# Mutating an antibody against a Flavobacteriales four helix bundle protein

The target is a four helix bundle protein from Flavobacteriales: MRFTSKSDLLLPLHHIQRAIHAFFAEVNEQALQLIMHHPECEAEAQRIVRKSNSLLRQHIGTFKSTLWQTNTDSAALKKLCNDAQTDSLKLLRRIQQAAANPEAFAAARPTNKKA

The starting antibody Fv, numbered sequentially along each chain: VH: QVQLVQSGAEVKKTGSSVKVSCKASGYNVSDGLVHWVRQAPGQALEWMGHFFPSYGMLKYNDKFKGRVTLTVDRSMSTAYMELSSLRSEDTAMYYCKTVYKKRDYWGQGTMVTVSS VL: DIVMTQSPDSLAVSLGERATINCKSSQSFFGGLKIPPRVTWYQQKPGQPPKLLIYWTSIRGSGVPDRFSGSGSGTDFTLTISSLQAEDVAVYYCQNLGSSGYTFGQGTKVEIK

All structures and outcomes here are a model's predictions, plausible but never measured.

## Trial 1: heavy D31K and light G101Q

What comes of reversing a charge in CDR-H1 and replacing a glycine in CDR-L3?

Result: The design scores above the start, and both mutations are kept. Neither position holds a steady target contact before or after, so any benefit is probably indirect. Nearby, heavy Y27 gains packing against target M36, while light W56 loses some of its own.

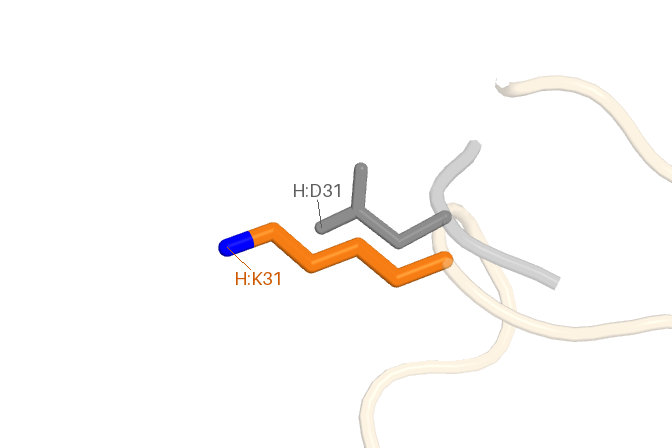
Heavy D31K, with no target residue near enough to draw; close-ups show old side chains in gray, new ones in orange and target residues in blue. The close-ups each come from a single predicted structure, whose polar contacts are dashed; some don't hold up in repeat predictions, and the text doesn't count them.

## Trial 2: light G98V and S99D

How do valine and aspartate fare side by side in CDR-L3?

Result: They score below the best design so far. Light V98 packs against target E26, and light D99 keeps serine's backbone hydrogen bond to it. However, light R38 loses its salt bridge to that glutamate, possibly disturbed by the added negative charge.

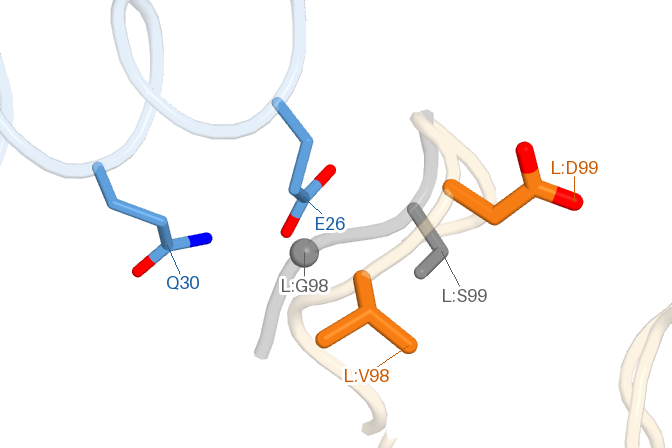
Light G98V and S99D beside target E26 and Q30.

## Trial 3: heavy L33W and light S99D

What if that aspartate comes with a tryptophan in CDR-H1?

Result: This pair is inferior by the score. Heavy W33 extends leucine's contacts with target Q33 and M36 to E29 and L32, but light D99 loses the backbone bond to target E26. Both aspartate trials are consistent with repulsion between acids, though neither isolates it.

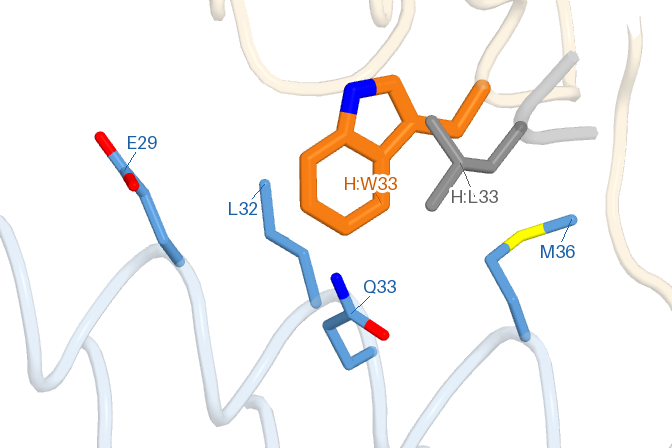
Heavy L33W with target E29, L32, Q33 and M36.

## Trial 4: heavy F52Y and light P36I

What do an extra hydroxyl in CDR-H2 and an isoleucine in CDR-L1 do?

Result: The variant scores below the best design so far. Heavy Y52 lies against target L32 and M36 just as phenylalanine does. Light I36 gives up proline's contact with target L89 and only grazes Q96. Proline's rigid ring may help shape this loop.

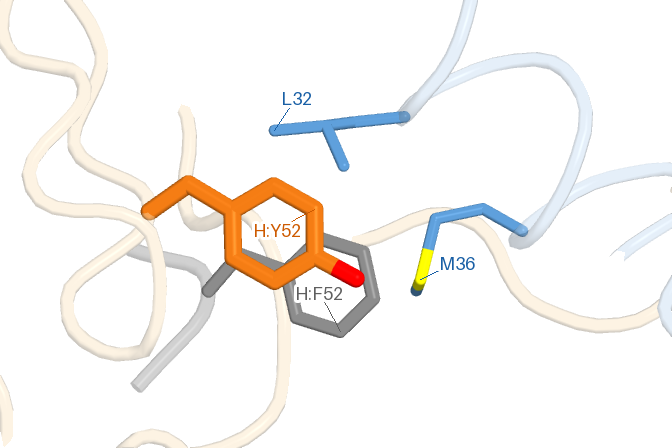
Heavy F52Y against target L32 and M36.

## Trial 5: light P36F and W56S

Can the light chain gain a ring in CDR-L1 and shed one in CDR-L2?

Result: By the score, this is far inferior. Light F36 loses target L89 and finds no steady partner. Light S56 hydrogen-bonds to target Q96, probably a poor exchange for tryptophan's broad packing across Q30, I95 and Q96.

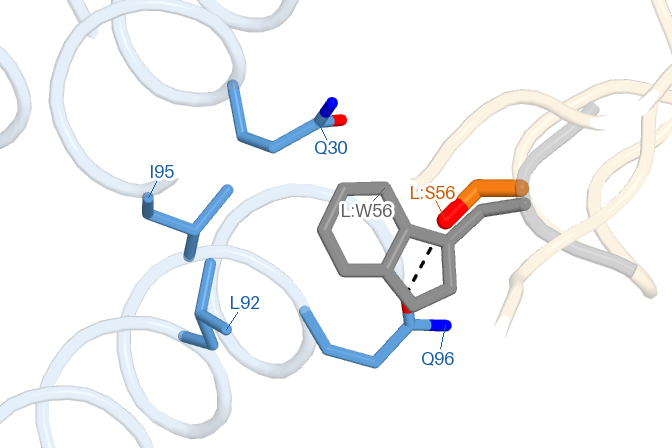
Light W56S near target Q30, L92, I95 and Q96.

## Trial 6: heavy Y100G and light S99T

What happens with glycine in CDR-H3 and threonine in CDR-L3?

Result: The design scores far below the best design so far. Beforehand, heavy Y100 rests on target P39 and light S99 makes a backbone hydrogen bond to target E26. The mutant cannot be placed reliably, so contacts offer no explanation. Glycine might make its loop too flexible.

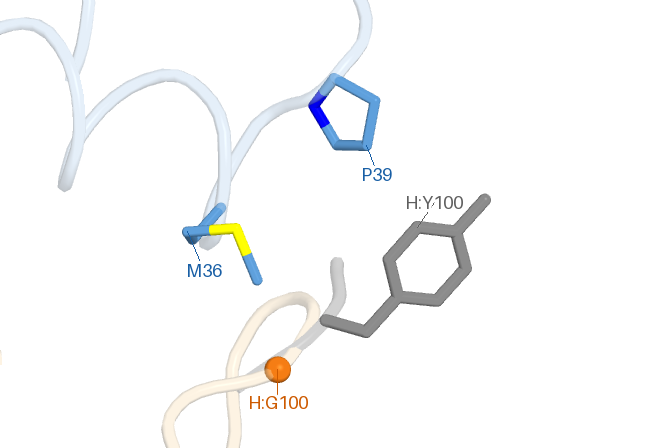
Heavy Y100G near target M36 and P39.

## Trial 7: heavy Y100T and light L97V

How do smaller, branched side chains suit the two CDR3 loops?

Result: They are inferior by the score. Heavy T100 only brushes target P39, where tyrosine packs. Light V97 trades leucine's packing on target Q30 for a backbone hydrogen bond and contact with Q33. Heavy Y27 and light K34 also lose contacts, leaving the cause unclear.

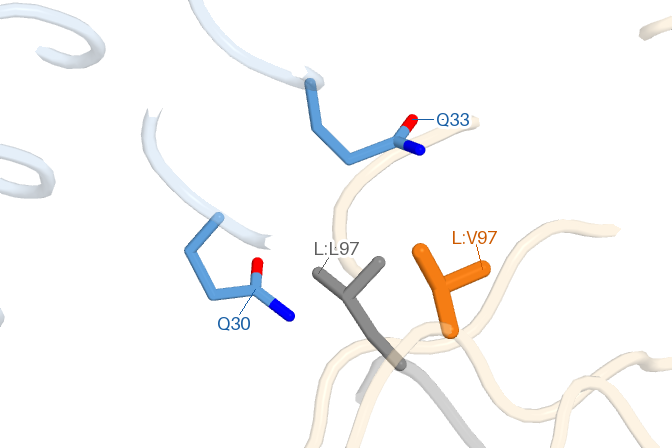
Light L97V beside target Q30 and Q33.

## Trial 8: heavy K102R and light L97N

What about arginine in CDR-H3 and asparagine in CDR-L3?

Result: The pair scores above the best design so far and is carried forward. Heavy R102 keeps lysine's backbone bond to target H37 and packing on H38, and adds packing on H37. Light N97 hydrogen-bonds to target Q30 and Q33. Its amide can both donate and accept such bonds, plausibly suiting these glutamines better than leucine, though the mutations share the credit.

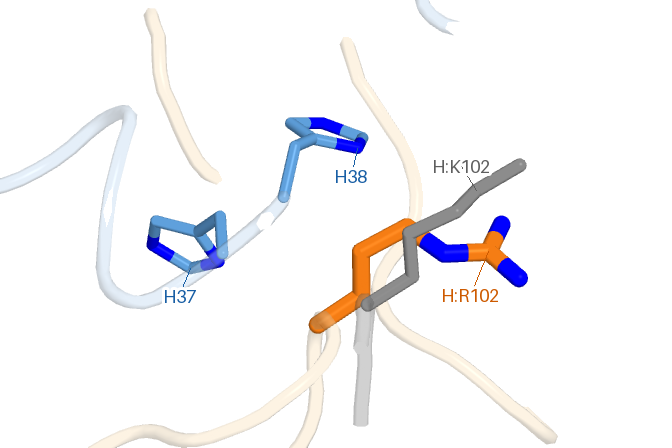
Heavy K102R with target H37 and H38.

## Trial 9: heavy F52M and light F30P

What follows from replacing phenylalanines in CDR-H2 and CDR-L1?

Result: The score is about level, and neither mutation is kept. Heavy M52 preserves the hydrophobic contact with target L32 and M36. Light P30 loses phenylalanine's packing on target A19 and A22, which may therefore be dispensable.

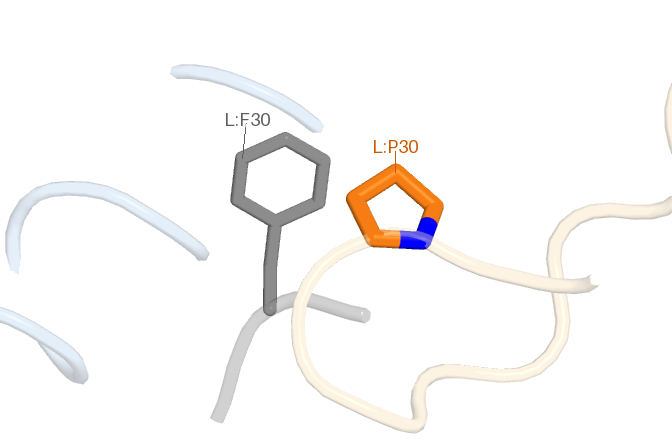
Light F30P, with the old binder overlaid on the new pose and no target residue near enough to draw.

## Trial 10: light G31W and Y55Q

How does the light chain respond to tryptophan in CDR-L1 and glutamine in its framework?

Result: It scores below the best design so far. Light W31 reaches target P12, I16, S74, L77 and K78, well beyond glycine. Light Q55 still packs on target H37 but swaps tyrosine's hydrogen bond to H38 for one to Q33, and light W56 slips off target Q30 and I95. These losses may outweigh the new patch.

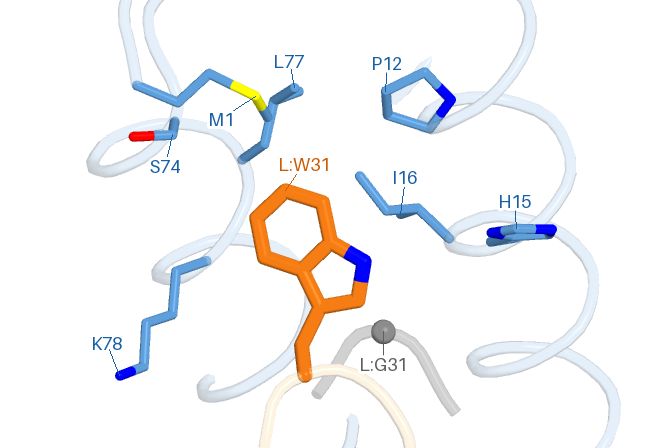
Light G31W among target residues including P12, I16, S74, L77 and K78.

## Trial 11: heavy G32L and light S99H

What do larger side chains do in CDR-H1 and CDR-L3?

Result: The variant roughly ties with the best design so far and is set aside. Heavy L32 merely skims target M36, as glycine does, and light H99 retains the backbone bond to target E26. Neither adds packing.

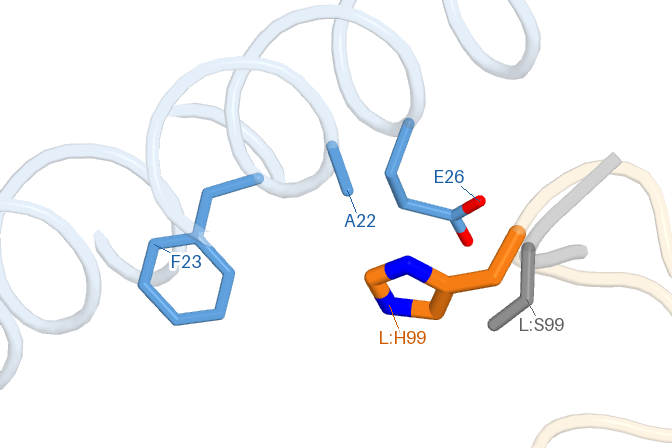
Light S99H near target A22, F23 and E26.

## Trial 12: light I59T and Y102T

Where do threonines in CDR-L2 and CDR-L3 leave the design?

Result: It ends up inferior by the score. Light T59 loses isoleucine's contact with target A99, and light T102 loses tyrosine's hydrogen bonds to target E29 and Q33. Threonine is probably too short to reach these partners.

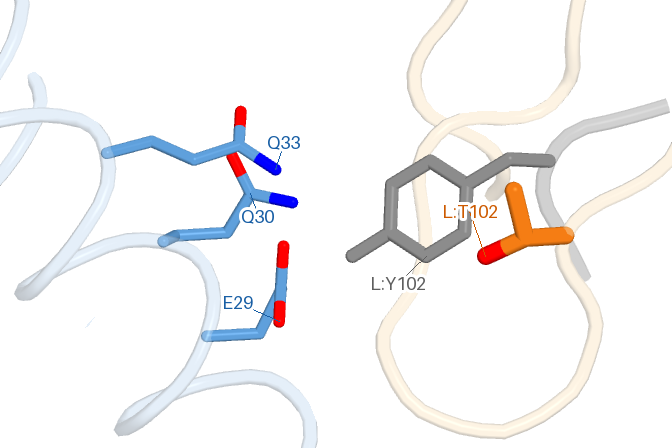
Light Y102T near target E29, Q30 and Q33.

## Trial 13: heavy M57W and light S99F

What is the effect of new aromatic rings in CDR-H2 and CDR-L3?

Result: The design is superior by the score, and both mutations stay. Heavy W57 adds target Q33 to methionine's contacts with E29 and L32. Light F99 keeps the backbone bond to target E26 while packing against A22, F23 and E26. Covering more of this helix with nonpolar rings plausibly offsets the lost salt bridge between heavy K59 and target E29.

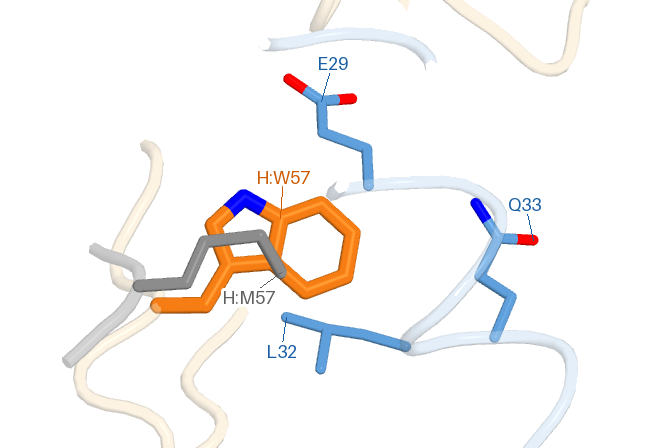
Heavy M57W against target E29, L32 and Q33.

## Trial 14: light R38Y and Y55N

How do tyrosine in CDR-L1 and asparagine in the light framework compare?

Result: Together they score below the best design so far. Light Y38 keeps contact with target Q30 and reaches Q96 and the L92 backbone, but lacks arginine's charge for pairing with E26. Light N55 hydrogen-bonds to target H37 rather than H38. Either lost bond could matter.

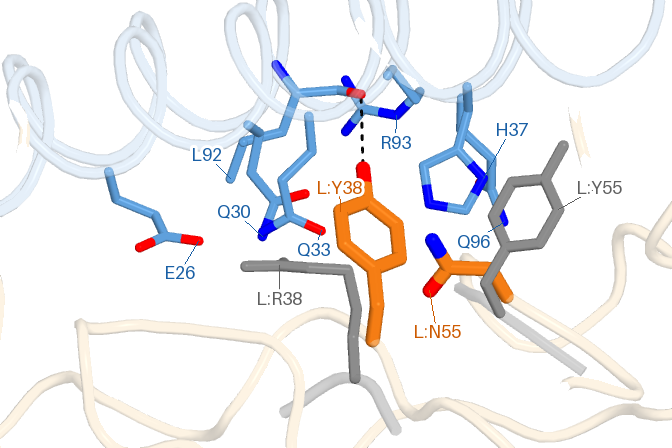
Light R38Y and Y55N among target residues including E26, Q30, H37, L92 and Q96.

## Trial 15: heavy F52S and Y100T

What if small polar residues replace rings in CDR-H2 and CDR-H3?

Result: The score barely moves, and the best design so far stands. Heavy S52 and T100 give up most of their packing on target L32, M36 and P39. Heavy L33 and H50 pick up target L32 and E29, perhaps compensating. Neither ring appears essential here.

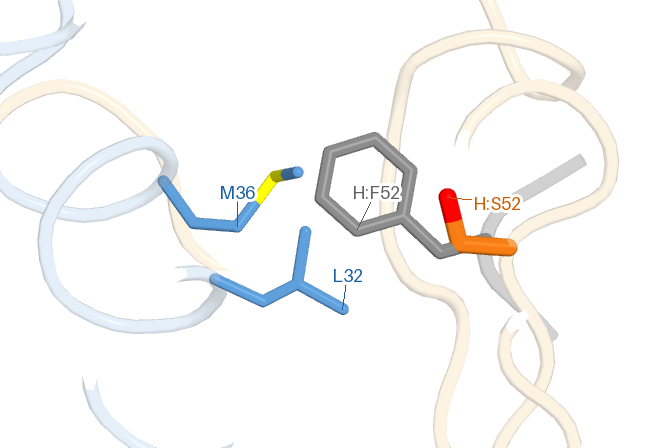
Heavy F52S near target L32 and M36.

## Trial 16: heavy G32A and light I59W

What comes of alanine in CDR-H1 and tryptophan in CDR-L2?

Result: This design is far inferior by the score. Heavy A32 still only grazes target M36. Light W59 extends isoleucine's contact with target A99 to A100, but light N97 loses its hydrogen bond to target Q30. Since heavy position 32 tolerated leucine earlier, tryptophan's bulk is the likelier cause.

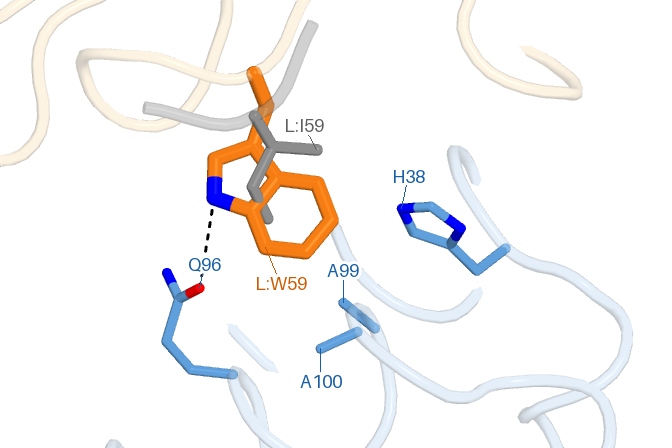
Light I59W near target H38, Q96, A99 and A100.

## Trial 17: heavy F52G and light F99R

How does glycine in CDR-H2 combine with arginine in CDR-L3?

Result: The pair scores far below the best design so far. Heavy G52 loses target L32 and M36, and nearby heavy Y55 lets go of target I35, E42 and Q46, suggesting a loosened loop. Light R99 forms no salt bridge with target E26 and forfeits phenylalanine's packing and backbone bond.

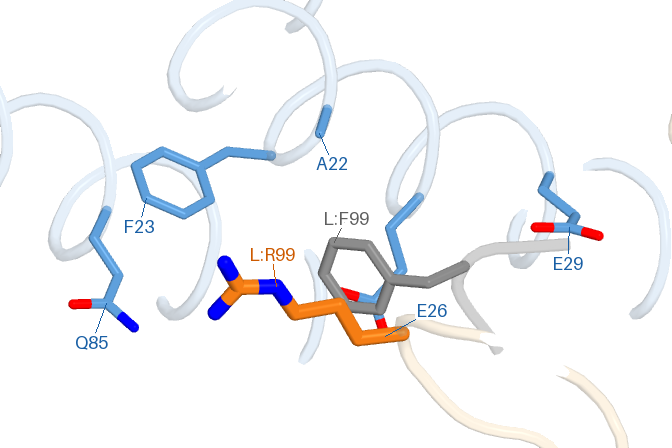
Light F99R near target A22, F23, E26, E29 and Q85.

## What this target wants from a binder

The best design comes from trial 13 and scores far above the start, with a confidently predicted interface. It carries heavy D31K, M57W and K102R, and light L97N, S99F and G101Q.

Its sequence: VH: QVQLVQSGAEVKKTGSSVKVSCKASGYNVSKGLVHWVRQAPGQALEWMGHFFPSYGWLKYNDKFKGRVTLTVDRSMSTAYMELSSLRSEDTAMYYCKTVYKRRDYWGQGTMVTVSS VL: DIVMTQSPDSLAVSLGERATINCKSSQSFFGGLKIPPRVTWYQQKPGQPPKLLIYWTSIRGSGVPDRFSGSGSGTDFTLTISSLQAEDVAVYYCQNNGFSQYTFGQGTKVEIK

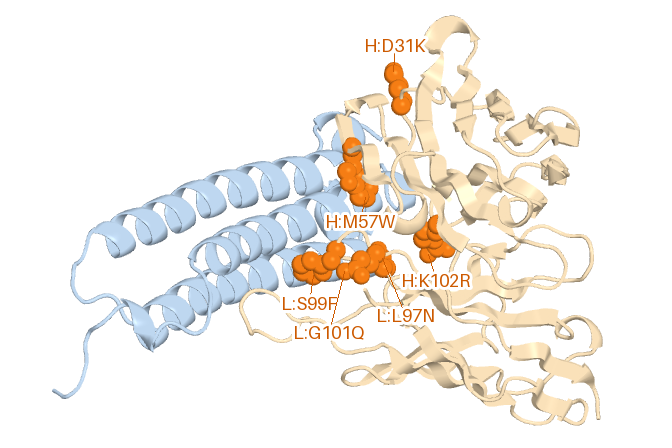
The final complex, with the target pale blue, the binder pale orange and mutated side chains as orange spheres.

The predictions favor aromatic packing along the target's helices: light F99 over target A22 and F23, heavy W57 on target L32, and light W56 against target L34, I95 and A99. Between these patches they favor polar partners, with light R38 for target E26, light N97 for target Q30 and Q33, and light Y102 for target E29 and Q33.

Around target M36 to P39, the preferred design uses backbone hydrogen bonds from heavy K101 and R102, plus light Y55's bond to target H38. Heavy Y55 reaches on to target E42 and Q46. Heavy positions 52 and 100 appear to accept smaller residues, though both glycine variants fare badly.

The predictions also disfavor aspartate or arginine at light 99, tryptophan at light 59, and shortening light Y55, W56 or Y102. Mutations came in pairs, so these individual preferences remain inferences. Extra contact appears most useful when the existing hydrogen bonds and packing largely survive it.